A tyrosine on a loop of the target offers a binder both an aromatic face and a hydroxyl group. It belongs to UDP-4-amino-4,6-dideoxy-N-acetyl-beta-L-altrosamine N-acetyltransferase from an unclassified Helicobacter, and its partner here is a 90-residue minibinder. Every structure and binding outcome below is computed, not measured.

Target sequence: MQAKPFSDLDDKDIALTLEYRNHPFVRKHMYEDNLISMKTHLNFIHAQRDNLSSRYFLVSDKTRHLGVTSLTRINLKHKNAYLGIYKNPYLKNHLGSKLLDMICFIAKELGLYMLFLEVIEDNLSAIRLYEKYGFKRMGKLEAAFYQEASFKNVLIYGIGIN

Starting binder: SIEDEIVQRRDDLLAALILGGYPGVSEQEKSELLQRVNDVFDAAEDGNIDEAEKLYEELVSSQNPEIRERLKPLKEFLESLKKRKEEEEQ

The predicted pose of the binder on its target:
Amino acid sequence: MQAKPFSDLDDKDIALTLEYRNHPFVRKHMYEDNLISMKTHLNFIHAQRDNLSSRYFLVSDKTRHLGVTSLTRINLKHKNAYLGIYKNPYLKNHLGSKLLDMICFIAKELGLYMLFLEVIEDNLSAIRLYEKYGFKRMGKLEAAFYQEASFKNVLIYGIGIN
Amino acid sequence: SIEDEIVQRRDDLLAALILGGYPGVSEQEKSELLQRVNDVFDAAEDGNIDEAEKLYEELVSSQNPEIRERLKPLKEFLESLKKRKEEEEQ
Repeated sequence: MQAKPFSDLDDKDIALTLEYRNHPFVRKHMYEDNLISMKTHLNFIHAQRDNLSSRYFLVSDKTRHLGVTSLTRINLKHKNAYLGIYKNPYLKNHLGSKLLDMICFIAKELGLYMLFLEVIEDNLSAIRLYEKYGFKRMGKLEAAFYQEASFKNVLIYGIGIN
Repeated sequence: SIEDEIVQRRDDLLAALILGGYPGVSEQEKSELLQRVNDVFDAAEDGNIDEAEKLYEELVSSQNPEIRERLKPLKEFLESLKKRKEEEEQ
């Protein structure tokens, strides 16, 4: 299993990651839930080369792309970051724990102590994944997500990296 | 290997379809097309070449001529896999 930094993506990877990000099953849980243009996606990918506070990765095993994982708001002084994942929506098997294994490994290599995440309260499958993996609920941001003319809560989870 | 070839062919075709223009096709229709292409490759990866061919024919029958043309490499690939399976059984 390997993690390819977004700064190293080739044209096929760029197309595939855009499609994953824009897929309705992925997009509906993003803070930015509008379609992302190829131009916006390319600009984001190119900016990753010089970004010191975020890292994005395309994760693959020998047969399939598993999905995308990320560290954002990386704080090396306080040794924490926020993580994100979105799976390849075309996979039939649930491989979310493998995505979490990979990003936790990368975070250890960076010397981080804690990982946090934000998840919309109604994303029950993601919440089950995080709790089974060992994340602990740390808080709630009430009405922090606006979609389809309603406000939704965002939960905060955290895990210590040994 | 056949597994490596399926990986390469899947990625190549999916990327080509993602980058192609889709006049008159909704985003939902595009996602459905990509899912059905993945289903064909999944069946082939499982060794179910007859099932993959069935899924391919169902897919193609519902597409406009331009998309049918873009899907021809998948037909050719399934034909090559079928030939290999027949040769191995001899």

The binder meets the target with its first two helices; positions 3 to 20 lie on the first, and 27 to 45 on the second. Mutations are always in the binder, and each mutant is made from and compared with the parent, the best design so far.

Is combining Glu3 to Asn, Ala15 to Tyr, Asp39 to Gln and Glu45 to Ile harmful or helpful? Ala15 rests against target Lys12, Asp39 forms a salt bridge with target Lys92, and the two glutamates make little contact.

Result: Very harmful, the prediction suggests. No reliable binding arrangement emerges. Crowding at position 15 or the lost charge pair could be responsible.

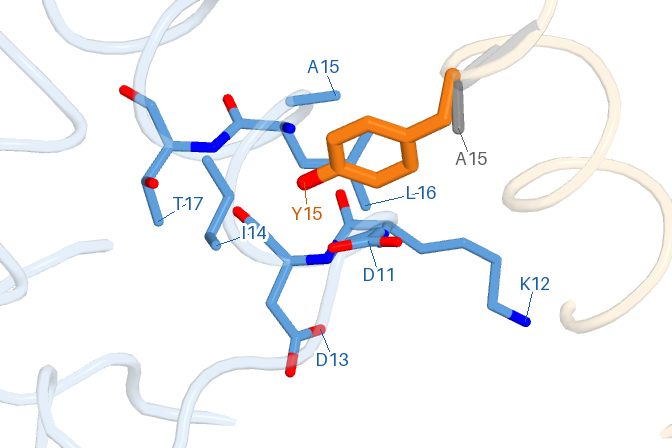
Ala15 to Tyr, overlaid on the parent's pose near target Lys12 and Leu16, with the old side chain gray, the new one orange and target residues blue. Throughout, dashed lines are the polar contacts of just the one model drawn; the text goes by what most predictions agree on, which may be fewer bonds.

Is a mutant with Asp12 to Asn, Ile18 to Ala, Leu34 to Phe and Asp42 to Leu likely to gain or lose affinity? The aspartates pair with target Lys12 and Arg64. Ile18 touches target Ala15, Leu16 and Glu19, and Leu34 touches target Glu19 and Tyr90.

Result: Likely to lose a great deal. The model cannot place it with confidence. Removing two salt bridges while reshaping the hydrophobic contacts may be too much at once.

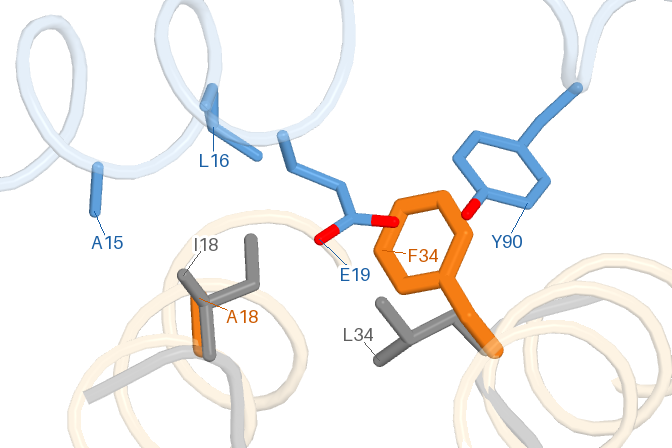
Leu34 to Phe and Ile18 to Ala, overlaid on the parent's pose by target Leu16, Glu19 and Tyr90.

Where do Ala15 to Val, Ser31 to Val, Gln35 to Tyr and Asp42 to Gln leave the binder relative to the parent? Ala15, Gln35 and Asp42 meet target Lys12, Tyr90 and Arg64 respectively, while Ser31 grazes target Glu19, His23, Pro24 and Tyr90.

Result: Far behind in predicted binding, with no dependable pose. Added bulk and a neutralized aspartate are both suspects.

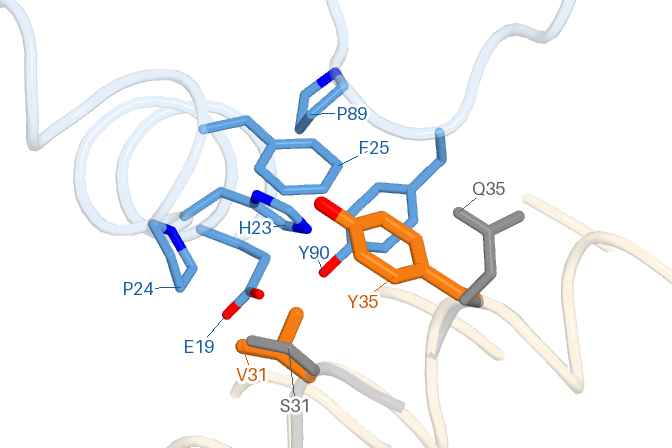
Gln35 to Tyr and Ser31 to Val, overlaid on the parent's pose near target His23, Pro24 and Tyr90.

Does Ala15 to Lys, by itself, reduce affinity? The alanine's methyl group lies against target Lys12.

Result: Yes, predicted affinity falls sharply, and the binder's placement becomes uncertain. Two lysines may repel, but since the tyrosine and valine mutants also fare badly, limited room is a plausible common cause.

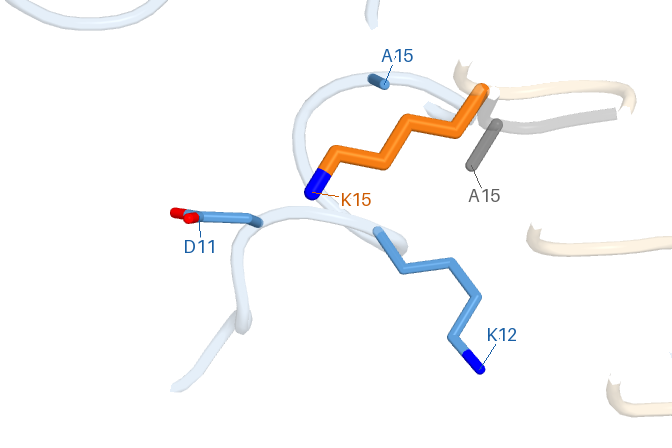
Ala15 to Lys near target Asp11, Lys12 and Ala15.

What does Leu14 to Glu do to affinity? The leucine sits against target Leu16.

Result: It greatly reduces predicted affinity, leaving no trustworthy complex. A carboxylate is probably costly to shield from water beside a hydrophobic side chain.

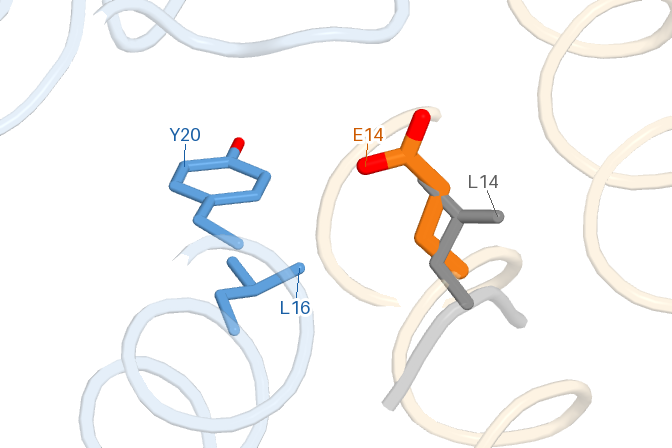
Leu14 to Glu near target Leu16 and Tyr20.

With Asp11 to Phe, Asp12 to Ser, Asn38 to His and Asp42 to Trp, does the binder hold more tightly or more loosely? Asp11 touches target Leu16 and hydrogen-bonds to target His65. Asn38 touches target Tyr90, and Asp12 and Asp42 pair with target Lys12 and Arg64.

Result: Much more loosely, by prediction, with no settled pose. Three acids disappear opposite a largely basic surface, which may explain it.

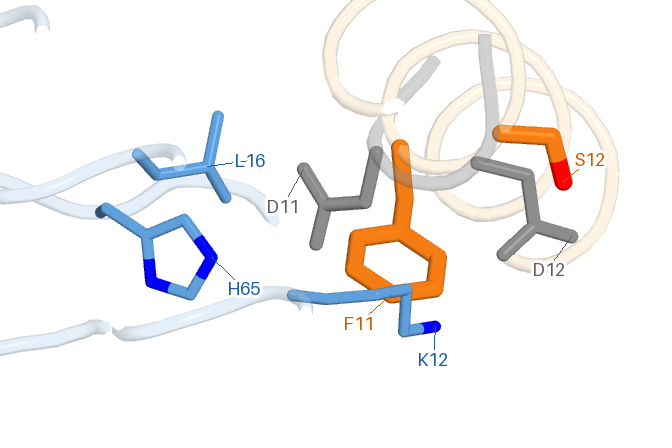
Asp11 to Phe and Asp12 to Ser, overlaid on the parent's pose by target Lys12, Leu16 and His65.

Is Leu19 to Phe harmful or helpful? The leucine covers target Ala15.

Result: Very harmful, according to the model, which finds no convincing fit. The chemistry stays hydrophobic, so the ring's size or shape is the likelier problem.

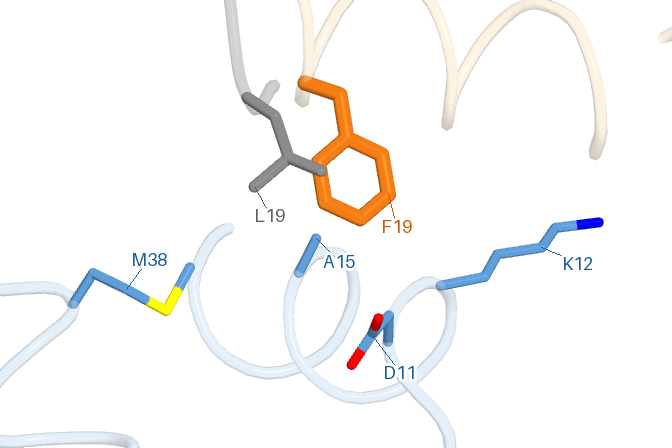
Leu19 to Phe near target Lys12, Ala15 and Met38.

Is Asp11 to Thr likely to gain or lose affinity? The aspartate lies against target Leu16 and hydrogen-bonds to target His65.

Result: Likely to lose heavily, and its docking is unresolved. In this parent, the bond to His65 may be an anchor that threonine cannot replace unaided.

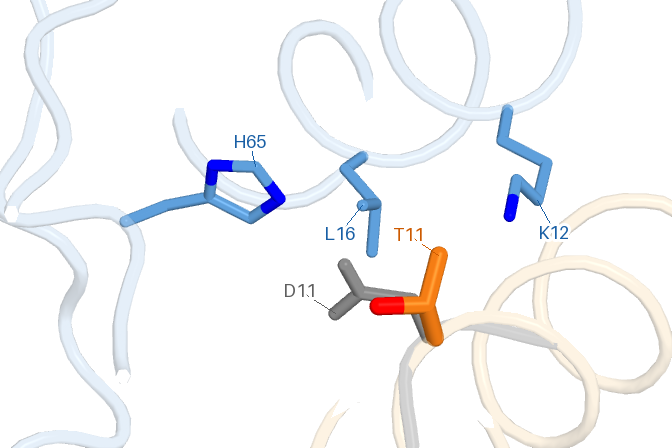
Asp11 to Thr, overlaid on the parent's pose by target Lys12, Leu16 and His65.

Where does Ser31 to His stand relative to the parent? The serine only brushes target Glu19, His23, Pro24 and Tyr90.

Result: Ahead in predicted binding, and it becomes the parent. His31 hydrogen-bonds to target Glu19 and Tyr90 and nestles against target His23 and Pro24. Its polar ring appears to fill a space that serine leaves open.

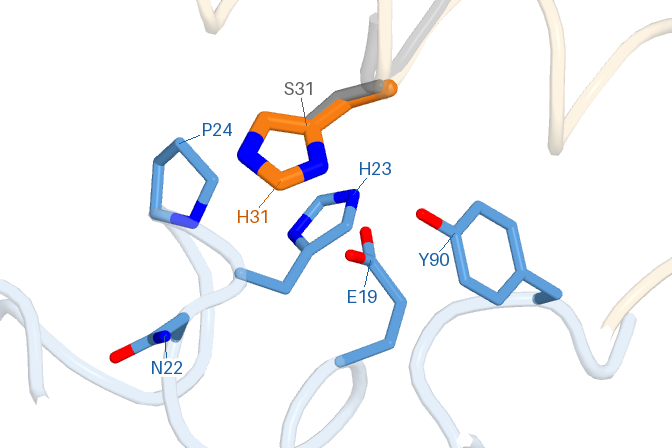
Ser31 to His among target Glu19, His23, Pro24 and Tyr90.

Does Gln35 to Met reduce affinity? The glutamine leans on target Tyr90.

Result: Yes, greatly in the prediction, which yields no reliable pose. Methionine usually suits an aromatic neighbor, and the contacts do not explain the loss.

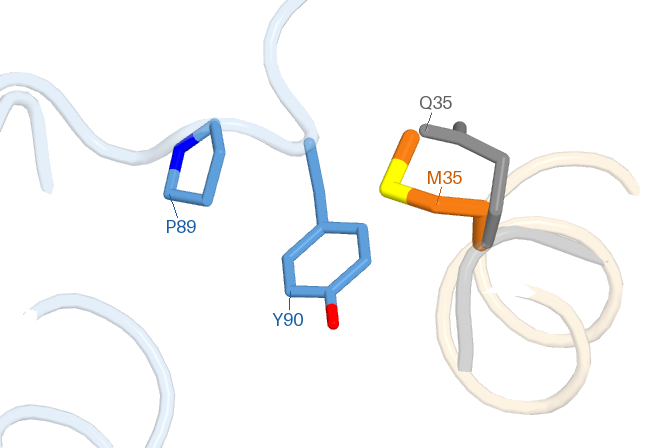
Gln35 to Met, overlaid on the parent's pose by target Pro89 and Tyr90.

What does Leu14 to Glu do with His31 present? The leucine still touches target Leu16.

Result: Again it sharply reduces predicted affinity and leaves the placement in doubt. His31 apparently cannot offset a charge at this hydrophobic contact.

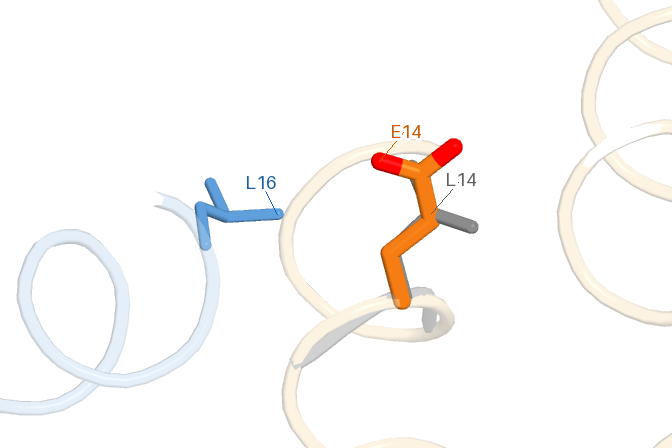
Leu14 to Glu, overlaid on the parent's pose by target Leu16.

Do Ile18 to Leu, Gly20 to Ala, Lys30 to Met and His31 to Asp make binding tighter or looser? Ile18 touches target Ala15, Leu16 and Glu19, while Gly20 has no steady partner. In this parent Lys30 pairs with target Glu19, and His31 lies among target Glu19, His23, Pro24 and Tyr90.

Result: Much looser, as modelled, and the binder shifts. Leu18 keeps only target Ala15, Asp31 moves to target Leu35, and Ala20 and Met30 make no lasting contact. Binder Arg10 and Leu14 reach target Tyr90, while contacts with target Thr63 and His65 are lost. Removing two partners of target Glu19 and putting an acid nearby plausibly drives the move.

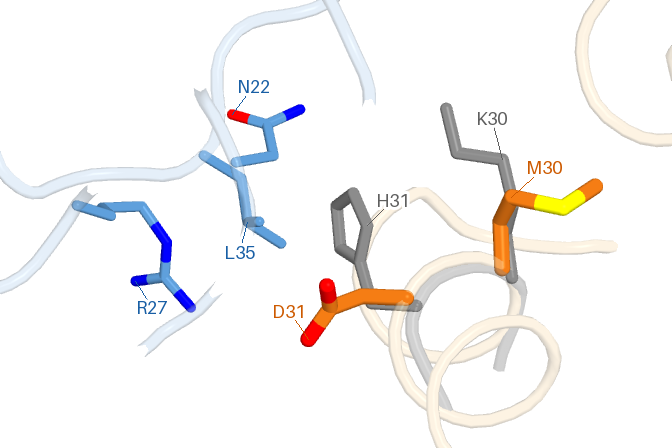
His31 to Asp and Lys30 to Met near target Asn22, Arg27 and Leu35, with the parent overlaid on the mutant's pose.

Is Val7 to Tyr harmful or helpful? The valine rests on target Thr63.

Result: Harmful, the model suggests. Tyr7 lies against target Arg64 and Leu91 instead. In this setting the larger ring seems to trade the Thr63 contact for a less favorable one.

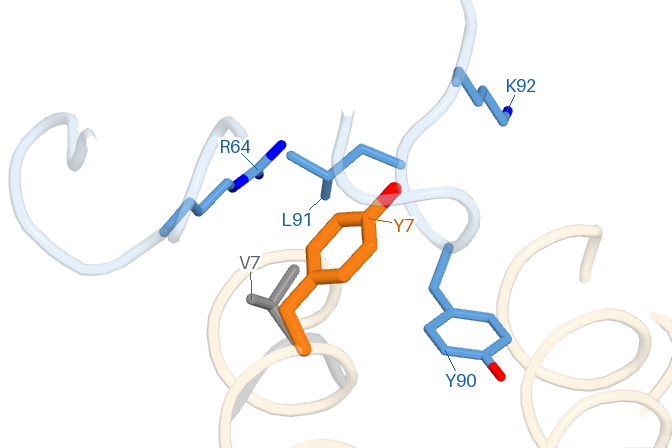
Val7 to Tyr near target Arg64 and Leu91, with the parent overlaid on the mutant's pose.

Is a mutant with Asp11 to Ser, Leu19 to Pro, Gln35 to Glu and Glu45 to Pro likely to gain or lose affinity? Asp11 meets target Leu16 and His65, Leu19 target Ala15, and Gln35 target Tyr90. Glu45 skims target Thr63 and Arg64.

Result: Likely to lose greatly, with no credible pose. Proline lacks the backbone hydrogen that a helix needs, so both contact helices may be distorted.

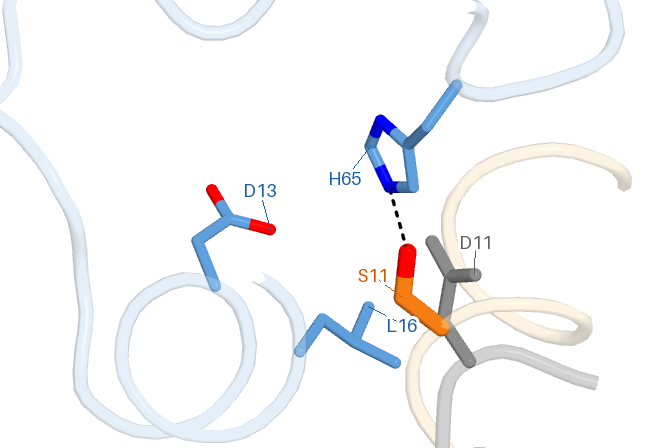
Asp11 to Ser near target Asp13, Leu16 and His65.

Where do Asp4 to Ser, Arg10 to Asn, Asp12 to Glu and Leu34 to Trp put the binder? Asp4 grazes target Lys62, Arg10 lies against the like-charged target Arg64, Asp12 pairs with target Lys12, and Leu34 touches target Glu19 and Tyr90.

Result: Far behind the parent in the prediction, its position undetermined. Any relief of charge repulsion is apparently outweighed, perhaps by tryptophan crowding the interface.

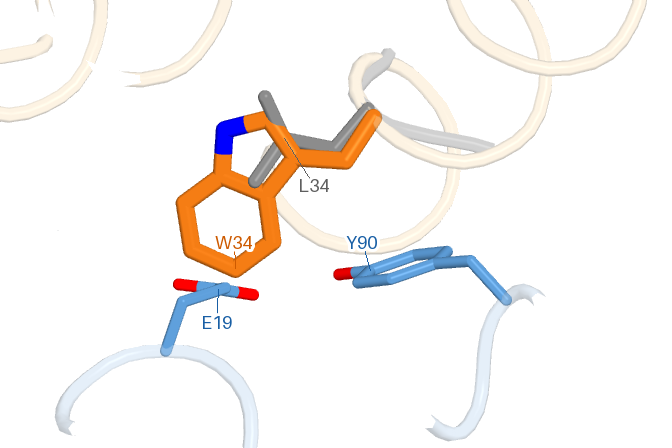
Leu34 to Trp, overlaid on the parent's pose by target Glu19 and Tyr90.

Do Val7 to Tyr, Asp11 to Thr, Lys30 to Arg and Gln35 to Met together reduce affinity? Val7 touches target Thr63, Asp11 meets target Leu16 and hydrogen-bonds to target His65, Lys30 pairs with target Glu19, and Gln35 touches target Tyr90.

Result: No, they raise predicted affinity, and this mutant becomes the parent. Tyr7 now lies along target Lys62, Thr63, Arg64 and His65, hydrogen-bonding to the histidine. Thr11 turns to target Lys12, Arg30 keeps the salt bridge, and Met35 spans target Tyr90 and Lys92. Binder Arg10 gains a hydrogen bond to the backbone of target Thr63, although Leu14 and Ile18 lose some packing.

Three of these mutations fare badly alone. Tyr7 may take over the bond that Asp11 gives up, making the two complementary, but no mutant isolates that pair or Arg30.

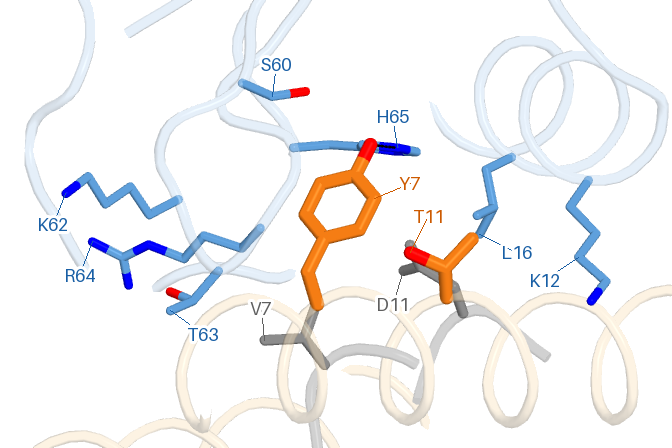
Val7 to Tyr and Asp11 to Thr near target Lys12, Lys62, Thr63, Arg64 and His65.

What do Leu14 to Ala, Ile18 to Leu, His31 to Asp and Asp39 to Glu do to affinity? Leu14 now just brushes target Leu16, and Ile18 touches target Leu16 and Glu19. His31 rests on target His23, Pro24 and Tyr90, and Asp39 pairs with target Lys92.

Result: They greatly reduce predicted affinity, and no clear pose remains. Aspartate may be repelled by target Glu19, though both mutants carrying it also carry Leu18.

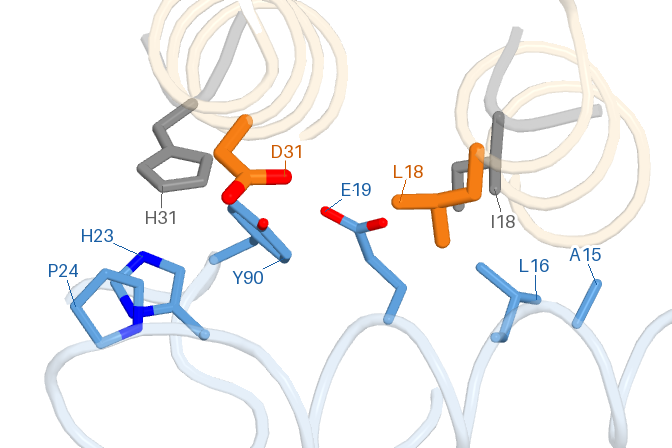
Ile18 to Leu and His31 to Asp, overlaid on the parent's pose by target Leu16, Glu19, His23 and Tyr90.

With Arg10 to Phe, Glu27 to Ala, His31 to Asn and Asn38 to Leu, is binding tighter or looser? Arg10 meets target Arg64 and the backbone of target Thr63, and Glu27 grazes target Pro24. His31 touches target His23, Pro24 and Tyr90, and Asn38 target Leu91.

Result: Much looser, by prediction, with no assured placement. Losing the arginine's hydrogen bond or the histidine's ring could each contribute.

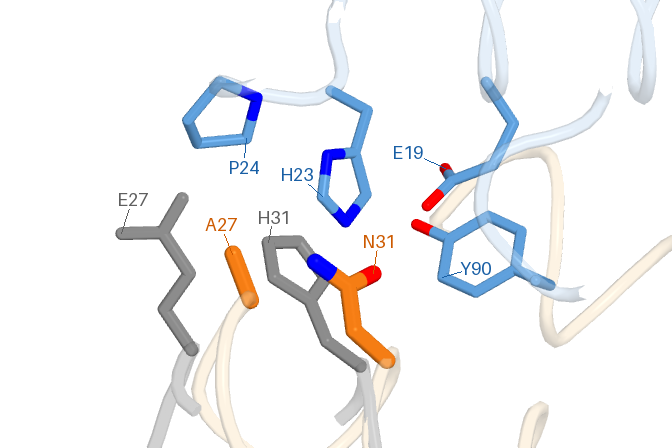
His31 to Asn and Glu27 to Ala, overlaid on the parent's pose by target His23, Pro24 and Tyr90.

The best design therefore carries Ser31 to His together with Val7 to Tyr, Asp11 to Thr, Lys30 to Arg and Gln35 to Met. It is predicted to bind far better than the start, with a confidently modelled interface.

Final binder: SIEDEIYQRRTDLLAALILGGYPGVSEQERHELLMRVNDVFDAAEDGNIDEAEKLYEELVSSQNPEIRERLKPLKEFLESLKKRKEEEEQ

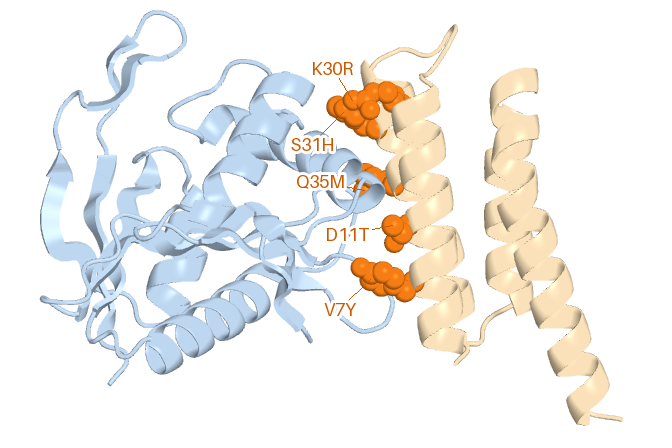
The whole final complex, with the target pale blue, the binder pale orange and the side chains changed from the start as orange spheres.

What does this target want? Around target Tyr90, the predictions favor a histidine ring at binder position 31, the only mutation that helps alone, with leucine at 34. Along the target loop from Lys62 to His65, they favor a hydrogen-bond partner for His65, either Asp11 or Tyr7, and keep Arg10. Tyr7, Thr11 and Met35 are favored only as a set with Arg30. Against the target helix bearing Lys12 and Leu16, they favor a small Ala15 and aliphatic side chains at 14, 18 and 19.

The favored design also matches charges: binder Glu3, Asp12, Asp39 and Asp42 pair with target Lys62, Lys12, Lys92 and Arg64, and binder Arg30 with target Glu19, though no single mutant removes any of these pairs. The predictions argue against glutamate at 14, lysine at 15 and phenylalanine at 19. Less directly, they argue against other bulk at 15, aromatics at 34, aspartate at 31 and proline in the contact helices.